# Redesigning a nanobody against a deoxynucleoside kinase, one substitution at a time

The target is a deoxynucleoside kinase from Caligidae, the sea louse family; the sequence shown may be one domain of it.

Target sequence: MLLTNTLIRRAVRFRMQTIVDHCRQLHQGDKSARPKRPYTIVVEGNIGAGKTTFLQDIKELSPPGLIEVIEEPVDEWQAYKDKFNLMDMMYQDPKKWSFLFQVQVQLSMMKKYKTPYSRPIRIMERSLLSARFCFVENLYNNGFLEDAELHMLNDLYNFVIEHDCFICQTDLIVYLRTSPETAYQRMLQRSRSKAEKALPYNQFVQIHELHEDWLFRKTKFQPLSSRVVVIDGDEELEKMRLNYDEYQKVLLEDLPNL

The binder is a nanobody, which meets its target mainly through its CDR loops.

Starting nanobody sequence: QVQLQESGGGSVQAGGSLKLSCAASGRTFSLYAMGWFRQAPGQDREFVATITSGGTALYADSVKGRFTISRDNAKNTGYLQMNSLKPEDTAVYYCAADNVFYIGKHWYFDYWGQGTQVTVSS

Predicted complex (target, then binder):
Amino acid sequence: MLLTNTLIRRAVRFRMQTIVDHCRQLHQGDKSARPKRPYTIVVEGNIGAGKTTFLQDIKELSPPGLIEVIEEPVDEWQAYKDKFNLMDMMYQDPKKWSFLFQVQVQLSMMKKYKTPYSRPIRIMERSLLSARFCFVENLYNNGFLEDAELHMLNDLYNFVIEHDCFICQTDLIVYLRTSPETAYQRMLQRSRSKAEKALPYNQFVQIHELHEDWLFRKTKFQPLSSRVVVIDGDEELEKMRLNYDEYQKVLLEDLPNL
Amino acid sequence: QVQLQESGGGSVQAGGSLKLSCAASGRTFSLYAMGWFRQAPGQDREFVATITSGGTALYADSVKGRFTISRDNAKNTGYLQMNSLKPEDTAVYYCAADNVFYIGKHWYFDYWGQGTQVTVSS
């Protein structure tokens, strides 16, 4: 006799609630005996905003052994199973491949949260938040995701984020706010990906506007999930390095032993 | 919604001190960054100091070492201690707040007070 859909849904709901309760106990529990995870900073911004340079500068100018930088796994997206360039497939035929690509983005980013750590601070290049709020949103708004595909991506996102799992928490969002003109020029000068250089400028601007609506104008995806610091990404790189002490003080203020 | 009210302005002779207060009402002030700006007659509004929700302070070069920004989250109040005042510090001083902290050439705040006058005589 097969289980009814109601009994199957009850079993799944019970297992999920138990996991949620356990994660909340670990997160909401005694902070003096806190779960061991690094302080997590996420750097958000458009393609070409200067995120990789910013991350490298912070690492170089910080005391050794303090900060671990985790970059977006773009190489993994370009060589899935050592065979498939999912990123190129998505840009060449976005209506066909956007859903598959975004599933890989979410999976690979989740794996980055689970990477073993040895340093007290983790700074990540982007997050599951921007994947959903900026990139999935952009693909849907352009008609590259069917309604059912969007719903499935939402369900995956909500399962990971809304259950407040210990590993997935972000303590601080840094929005590297760079004008579309500056970011576009940087992307053309520095990008090694043919797919990114082929992105139409109007879609590039749309991705910028989604970051603005989320992190600057605060008109979408509210309330903010963590503290947000906005840094002027149009600033000359040499001036940004001169301001490093001020940036470090603001970014690390939640860490009283530093 | 946050509403801000400045107080503590007034007249003082050069070299003197004043302490400005910014009282916040509405939502919990402890979640907000706060800033002080000033505007002299005929000039654009200029940044003076800012403090994060966690207490990290940044200052304009013109006031470093003379002004100290602080906050008392239990009282929902921010402060600007102004020492060694100069006639060029004469301005209307505005308190500002935002739940996002901005660093860069431009300072953006969603909420603003009405201003308090500071006058420094020669």
């Amino acid at each position: 006799m097969l289980l009814t859909n109601t009994l199957i849904r009850r079993a799944v709901r019970f297992r999920m609630q138990t996991i949620v309760d356990h994660c909340r106990q670990l997160h909401q529990g005694d902070k003096s005996a806190r779960p061991k995870r690094p302080y997590t900073i996420v750097v958000e911004g458009n393609i070409g905003a200067g995120k990789t340079t910013f991350l490298q500068d912070i690492k170089e100018l910080s005391p050794p052994g303090l900060i671990e930088v985790i970059e977006e796994p773009v190489d993994e997206w370009q060589a899935y199973k050592d065979k498939f360039n999912l990123m190129d497939m998505m840009y060449q035929d976005p209506k066909k491949w956007s859903f598959l690509f975004q599933v890989q983005v979410q999976l690979s980013m989740m794996k980055k949260y689970k990477t073993p750590y040895s340093r007290p601070i983790r700074i990540m290049e982007r997050s599951l938040l921007s994947a959903r709020f900026c990139f999935v949103e952009n693909l849907y708004n352009n008609g590259f995701l069917e309604d059912a595909e969007l719903h499935m991506l939402n369900d995956l996102y909500n399962f990971v984020i809304e259950h407040d799992c210990f590993i997935c928490q972000t303590d601080l969002i840094v929005y590297l706010r760079t004008s579309p003109e500056t970011a576009y020029q940087r992307m053309l000068q520095r990008s090694r990906s043919k797919a990114e250089k082929a992105l139409p400028y109007n879609q590039f601007v749309q991705i910028h506007e989604l970051h603005e609506d989320w992190l600057f104008r605060k008109t979408k995806f509210q309330p903010l999930s963590s503290r947000v610091v906005v840094i002027d990404g149009d600033e000359e790189l040499e001036k940004m390095r001169l301001n490093y002490d001020e940036y470090q003080k603001v970014l690390l203020e939640d860490l009283p032993n530093l | 919604q946050v509403q801000l009210q400045e107080s503590g302005g007034g007249s003082v002779q050069a070299g003197g001190s004043l302490k400005l207060s910014c009282a916040a009402s509405g939502r919990t002030f402890s979640l907000y960054a706060m800033g002080w700006f000033r505007q002299a007659p005929g000039q654009d509004r200029e940044f003076v100091a800012t403090i994060t929700s966690g207490g990290t302070a940044l200052y304009a070069d013109s006031v470093k070492g003379r002004f100290t920004i602080s906050r008392d989250n239990a009282k929902n109040t921010g402060y600007l201690q102004m020492n060694s005042l100069k006639p060029e510090d004469t301005a209307v001083y505005y308190c500002a707040a935002d739940n996002v902290f901005y660093i860069g050439k431009h300072w953006y705040f969603d909420y603003w007070g009405q201003g308090t006058q500071v006058t420094v005589s020669s």

Residue numbers count along each chain as shown, not by an antibody scheme. All structures and all better-or-worse calls here are computed, and no measurement has confirmed them.

## The site

Where does the starting nanobody sit? In the model, CDR3 runs along the target strand V228 to D232, with F101 and I103 forming backbone hydrogen bonds to it. Near one end, binder D98 and D110 form salt bridges with target K218, and binder Y102 and Y108 pack on target F216. CDR2 covers a target helix that includes E246, K249, V250 and E253.

Each design below starts from the best one so far, called the reference.

## 1. Y102->R/Y108->L

What happens when two CDR3 tyrosines become arginine and leucine?

Prediction: The design ranks far lower, so the reference stays. Y102 packs on target F216 and V230, and Y108 also packs on F216. The variant has no reliably modelled placement, so its new contacts cannot be read. A likely factor is the loss of both aromatic rings beside F216.

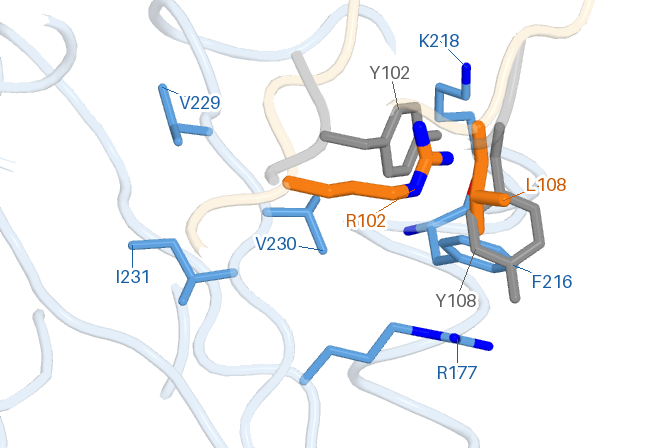
Close-up of Y102->R/Y108->L laid onto the earlier design's pose, with old side chains gray, new ones orange and target residues, including F216 and V230, blue. Each close-up shows one of several predicted models, with close polar atoms joined by dashes; the description keeps to bonds found in a majority of the models.

## 2. I103->W

Can a CDR3 isoleucine be exchanged for the much larger tryptophan?

Prediction: This is a poorer predicted binder, and the reference is kept. I103 packs on target V229, Y247 and V250, while its backbone bonds with V230 and D232. With tryptophan, the model gives no trustworthy pose. Since this is the only substitution, the drop belongs to it; perhaps the side chain is too bulky for the space isoleucine fills.

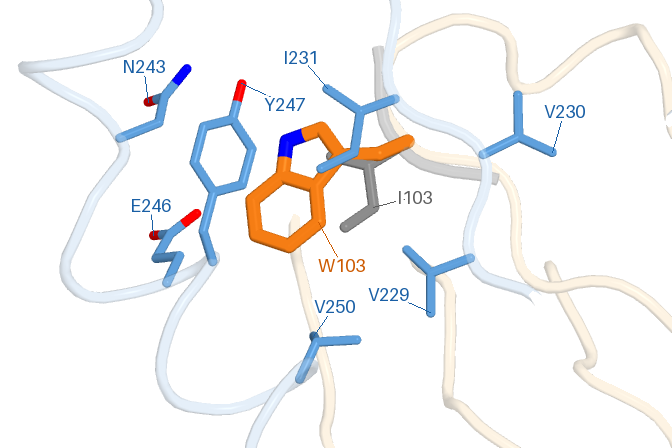
Close-up of I103->W with target residues including V229, Y247 and V250.

## 3. T52->R/G55->Q

How does CDR2 respond to two longer side chains, arginine at 52 and glutamine at 55?

Prediction: It comes out far behind, and the reference is unchanged. T52 packs on target V250 and hydrogen-bonds to E253; G55 only grazes E253. The new interface is not modelled with confidence. Arginine's charge should suit E253, so size may be the problem, though the two substitutions cannot be separated.

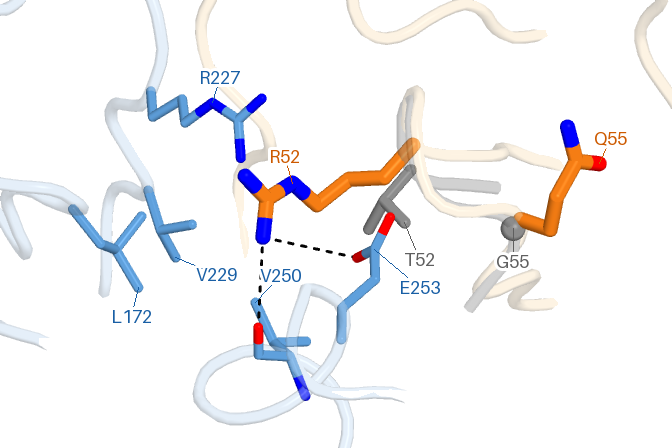
Close-up of T52->R/G55->Q with target residues including V250 and E253.

## 4. L58->E/V100->L

What if L58 in CDR2 becomes glutamate while V100 in CDR3 becomes leucine?

Prediction: The pair ranks far lower than the reference, which stays in place. L58 packs on target E246, and V100 packs on K218, V228 and V230. No dependable pose emerges for the variant. Glutamate would bring a negative charge towards E246, a plausible source of repulsion, but the share due to leucine at 100 is unknown.

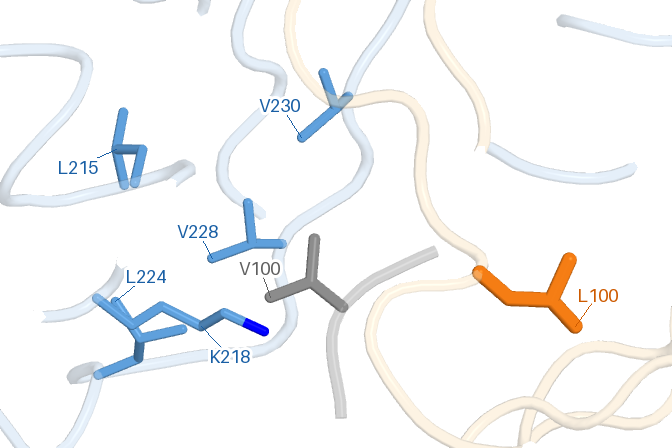
Close-up of V100->L laid onto the earlier design's pose, with target residues including K218, V228 and V230.

## 5. F101->M/K105->H

Can methionine stand in for F101, with histidine replacing K105, both in CDR3?

Prediction: The design comes out behind, and the reference holds. F101 packs on target V229 and V250 and shares backbone hydrogen bonds with V228 and V230. K105 has only marginal contact with D232 and E235. The variant's placement is uncertain. Methionine is still greasy but lacks the aromatic ring, which may matter here; histidine's part is unresolved.

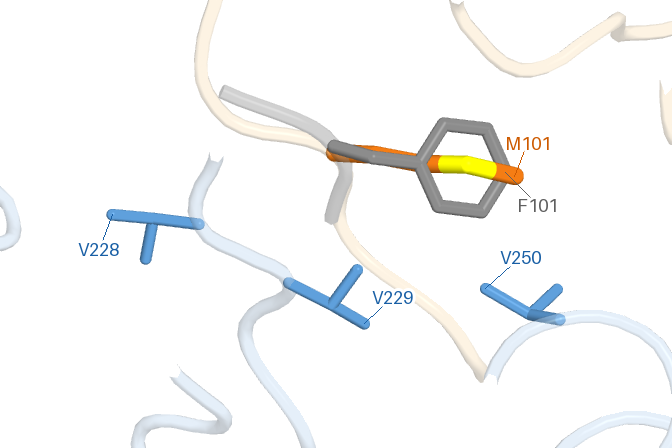
Close-up of F101->M with target residues V228, V229 and V250.

## 6. F109->Y

What does one added hydroxyl do at position 109 in CDR3?

Prediction: This is a better predicted binder, and Y109 joins the reference. Neither phenylalanine nor tyrosine holds a steady contact with the target. The one recorded gain is elsewhere: binder L58 now also packs on target V250. The contacts do not show how position 109 would cause that, so the improvement remains largely unexplained.

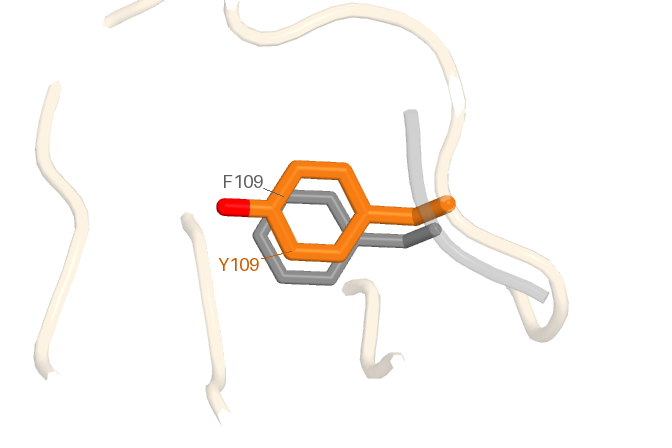
Close-up of F109->Y, where no target residue is close enough to be drawn.

## 7. Y102->G/Y108->W

What if Y102 loses its side chain while Y108 becomes a larger aromatic?

Prediction: It ranks far lower, and the reference remains. The tyrosines' packing on target F216, and that of Y102 on V230, is again at stake, and again the variant has no firm pose. Glycine has no side chain to cover F216 or V230, a likely cost. Whether tryptophan at 108 helps or harms cannot be told from this pair.

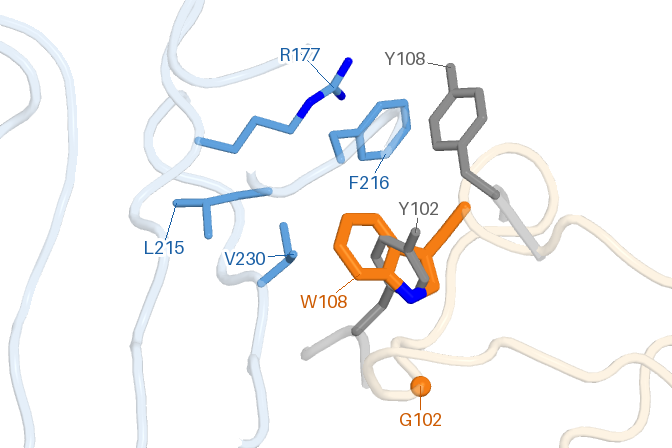
Close-up of Y102->G/Y108->W laid onto the earlier design's pose, with target residues including F216 and V230.

## 8. S53->W/N99->E

How does the interface change with tryptophan at 53 in CDR2 and glutamate at 99 in CDR3?

Prediction: The design comes out far ahead and becomes the new reference. S53 has no steady target contact, whereas W53 packs on target R227 and V229. N99 gives up a hydrogen bond to K218, and E99 only skims that lysine; V100 also stops packing on K218. The new aromatic surface at 53 is a reasonable explanation, but the two substitutions arrive together and neither is isolated.

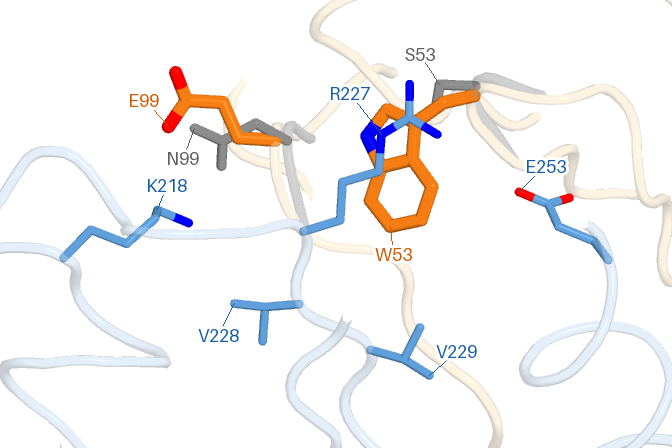
Close-up of S53->W/N99->E with target residues including K218, R227 and V229.

## 9. D98->T

Can a neutral threonine replace D98 in CDR3?

Prediction: Far worse in the ranking, so D98 stays. Its salt bridge with target K218 disappears, and T98 makes no steady contact. Binder V100 regains packing on K218 and the G54 backbone gains a hydrogen bond to E253, while T56 loses packing on E253 and L58 loses V250. With a single substitution, the lost negative charge opposite K218 is the likeliest reason.

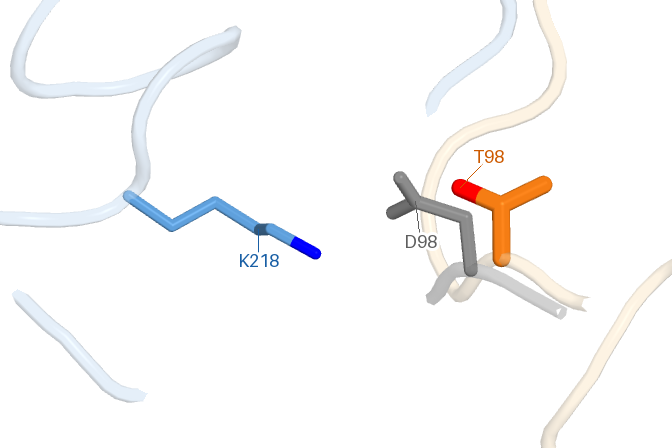
Close-up of D98->T with target residue K218.

## 10. W53->R/H106->K

What if W53 becomes arginine and H106, in CDR3, becomes lysine?

Prediction: The result is a poorer predicted binder, and the reference stands. W53 packs on target R227 and V229; R53 keeps only R227. H106 has slight contact with R177 and D232, which K106 lacks, and T56 no longer packs on E253. Arginine beside R227 places two positive charges together, a probable penalty, though lysine at 106 may contribute.

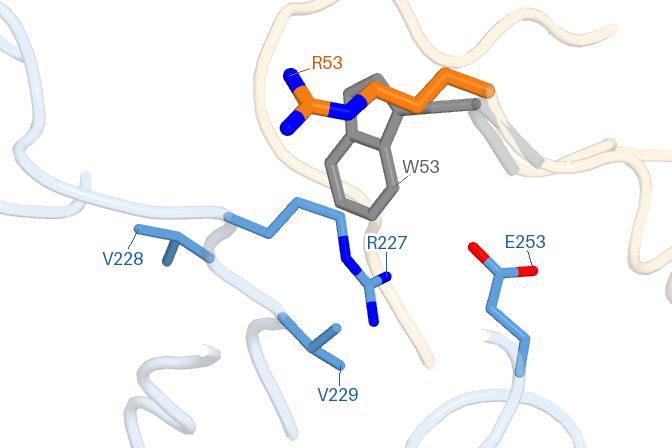
Close-up of W53->R with target residues including R227 and V229.

## 11. W53->E/E99->W

What follows when position 53 turns acidic and position 99 turns aromatic?

Prediction: This design falls far behind, leaving the reference as it was. W53 loses its packing on target R227 and V229, and E53 lies close to E253, which carries the same charge. W99 does pack on K218, where E99 has only a glancing contact, but F101 no longer packs on V229. Repulsion between E53 and E253 may explain part of the drop; the pair leaves the split open.

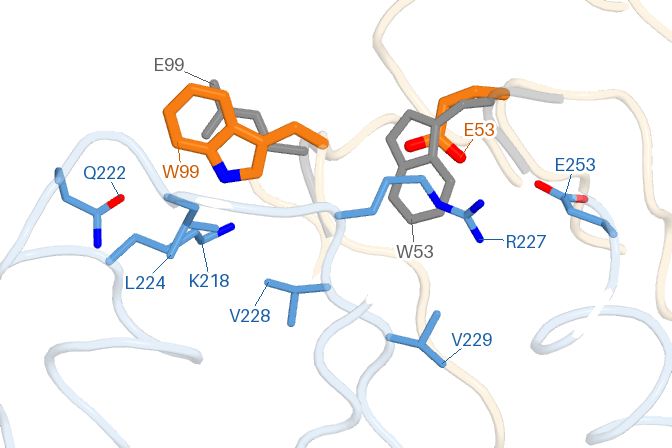
Close-up of W53->E/E99->W with target residues including K218, R227, V229 and E253.

## 12. F101->R/Y102->W

Can neighbouring CDR3 residues F101 and Y102 become arginine and tryptophan?

Prediction: It is a far poorer predicted binder, and the reference is retained. F101 packs on target V229 and V250 and bonds through its backbone with V228 and V230; Y102 packs on F216 and V230. The model cannot place the variant reliably. A charged arginine is poorly suited to the two valines, which probably hurts, while the effect of tryptophan at 102 stays hidden.

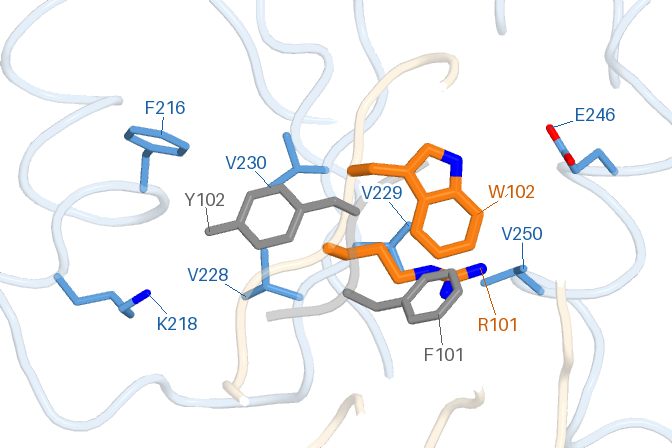
Close-up of F101->R/Y102->W laid onto the earlier design's pose, with target residues including F216, V229, V230 and V250.

## 13. D98->G

What if D98 is reduced to glycine?

Prediction: The design ranks far lower, and D98 is kept. The aspartate's salt bridge with target K218 cannot form without an acidic side chain, and the variant has no secure pose. Threonine at this position is also far worse, so losing the negative charge is a consistent explanation.

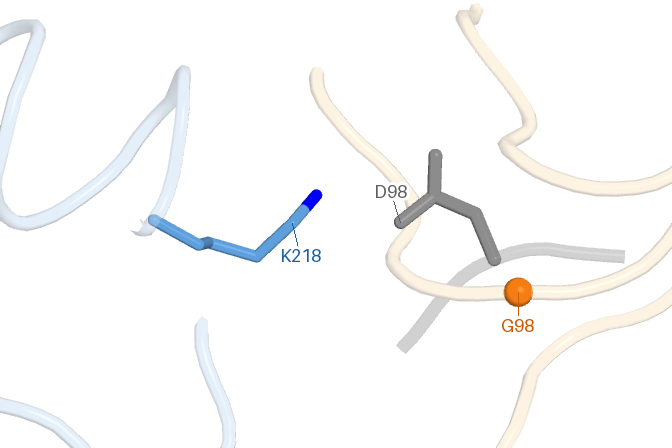
Close-up of D98->G laid onto the earlier design's pose, with target residue K218.

## 14. V100->I/H106->S

Does one extra carbon at position 100 matter when H106 also becomes serine?

Prediction: The design ranks about level with the reference, which is not replaced. V100 packs on target V228 and V230, and I100 adds packing on K218. S106 lacks the slight contact that H106 has with R177 and D232. A small gain and a small loss may cancel, but the pair cannot show it.

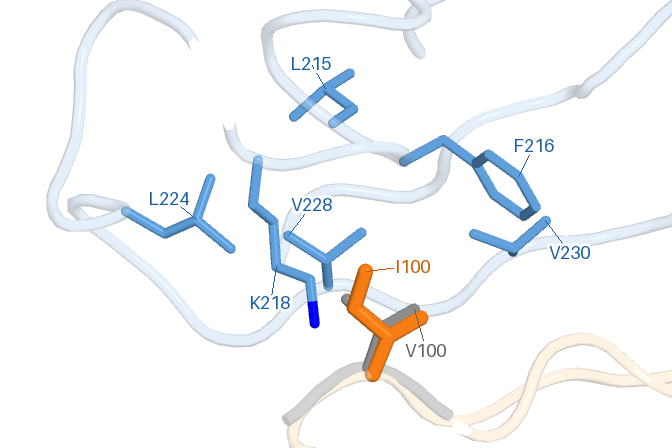
Close-up of V100->I with target residues including K218, V228 and V230.

## 15. T52->S/V100->I

What if isoleucine at 100 is paired instead with serine at 52 in CDR2?

Prediction: The design comes out ahead and becomes the reference. S52 keeps the hydrogen bond to target E253 but drops the packing on V250, and I100 again packs on K218, V228 and V230. Elsewhere, W53 reaches V228, Y108 reaches R217 and the G54 backbone bonds to E253, while T56 loses packing on E253, and L58 and I103 lose V250. Serine's small size and retained polarity may suit this spot, but the gain cannot be assigned to either substitution.

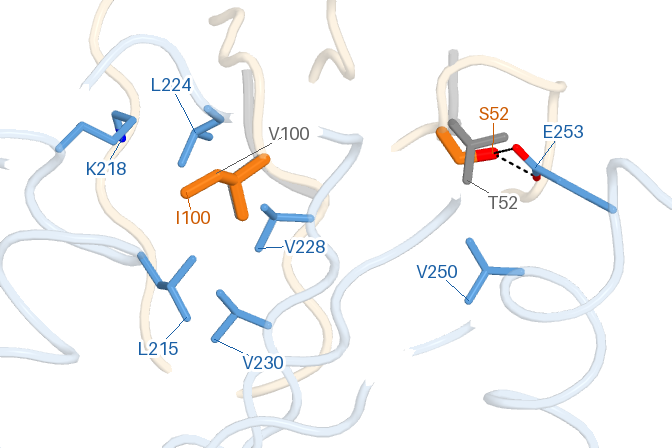
Close-up of T52->S/V100->I with target residues including K218, V228, V230, V250 and E253.

## The best design

Which design ends up on top? The last one, carrying T52->S, S53->W, N99->E, V100->I and F109->Y. It is predicted to be a far better binder than the starting nanobody, and its interface is modelled with confidence.

Final nanobody sequence: QVQLQESGGGSVQAGGSLKLSCAASGRTFSLYAMGWFRQAPGQDREFVATISWGGTALYADSVKGRFTISRDNAKNTGYLQMNSLKPEDTAVYYCAADEIFYIGKHWYYDYWGQGTQVTVSS

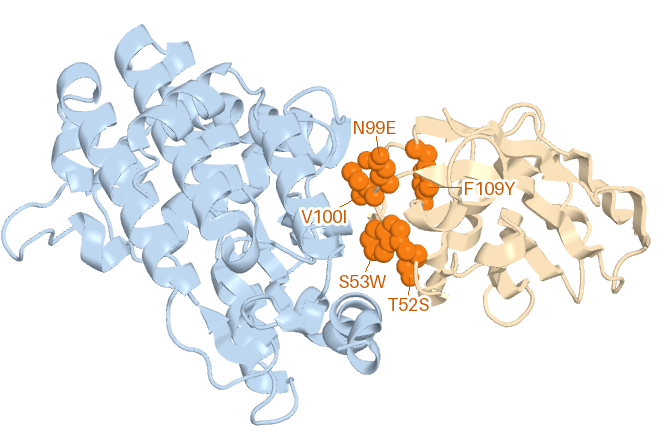
The whole final complex, with the target pale blue, the binder pale orange and side chains that differ from the start shown as orange spheres.

## What does this target want from a binder?

The predictions most clearly favor an acid at binder position 98, facing target K218: threonine and glycine, each tried alone, are both far worse. They also favor isoleucine over tryptophan at 103, where the side chain packs against V229 and Y247.

Other lessons are less certain because substitutions came in pairs. At 101, phenylalanine suits the greasy surface of V229 and V250, and designs with methionine or arginine fall behind. Tyrosines at 102 and 108 cover F216, and no tested replacement pair does well. At 53, tryptophan beside R227 and V229 appears in the leading designs, while those with arginine or glutamate there do worse.

Near E253, a small hydroxyl side chain at 52 is favored over arginine. Position 100 accepts valine or isoleucine against V228 and V230, while leucine was tried only alongside an acid at 58. That acid, close to E246, is best avoided. Tyrosine at 109 is favored too, for reasons the contacts do not reveal.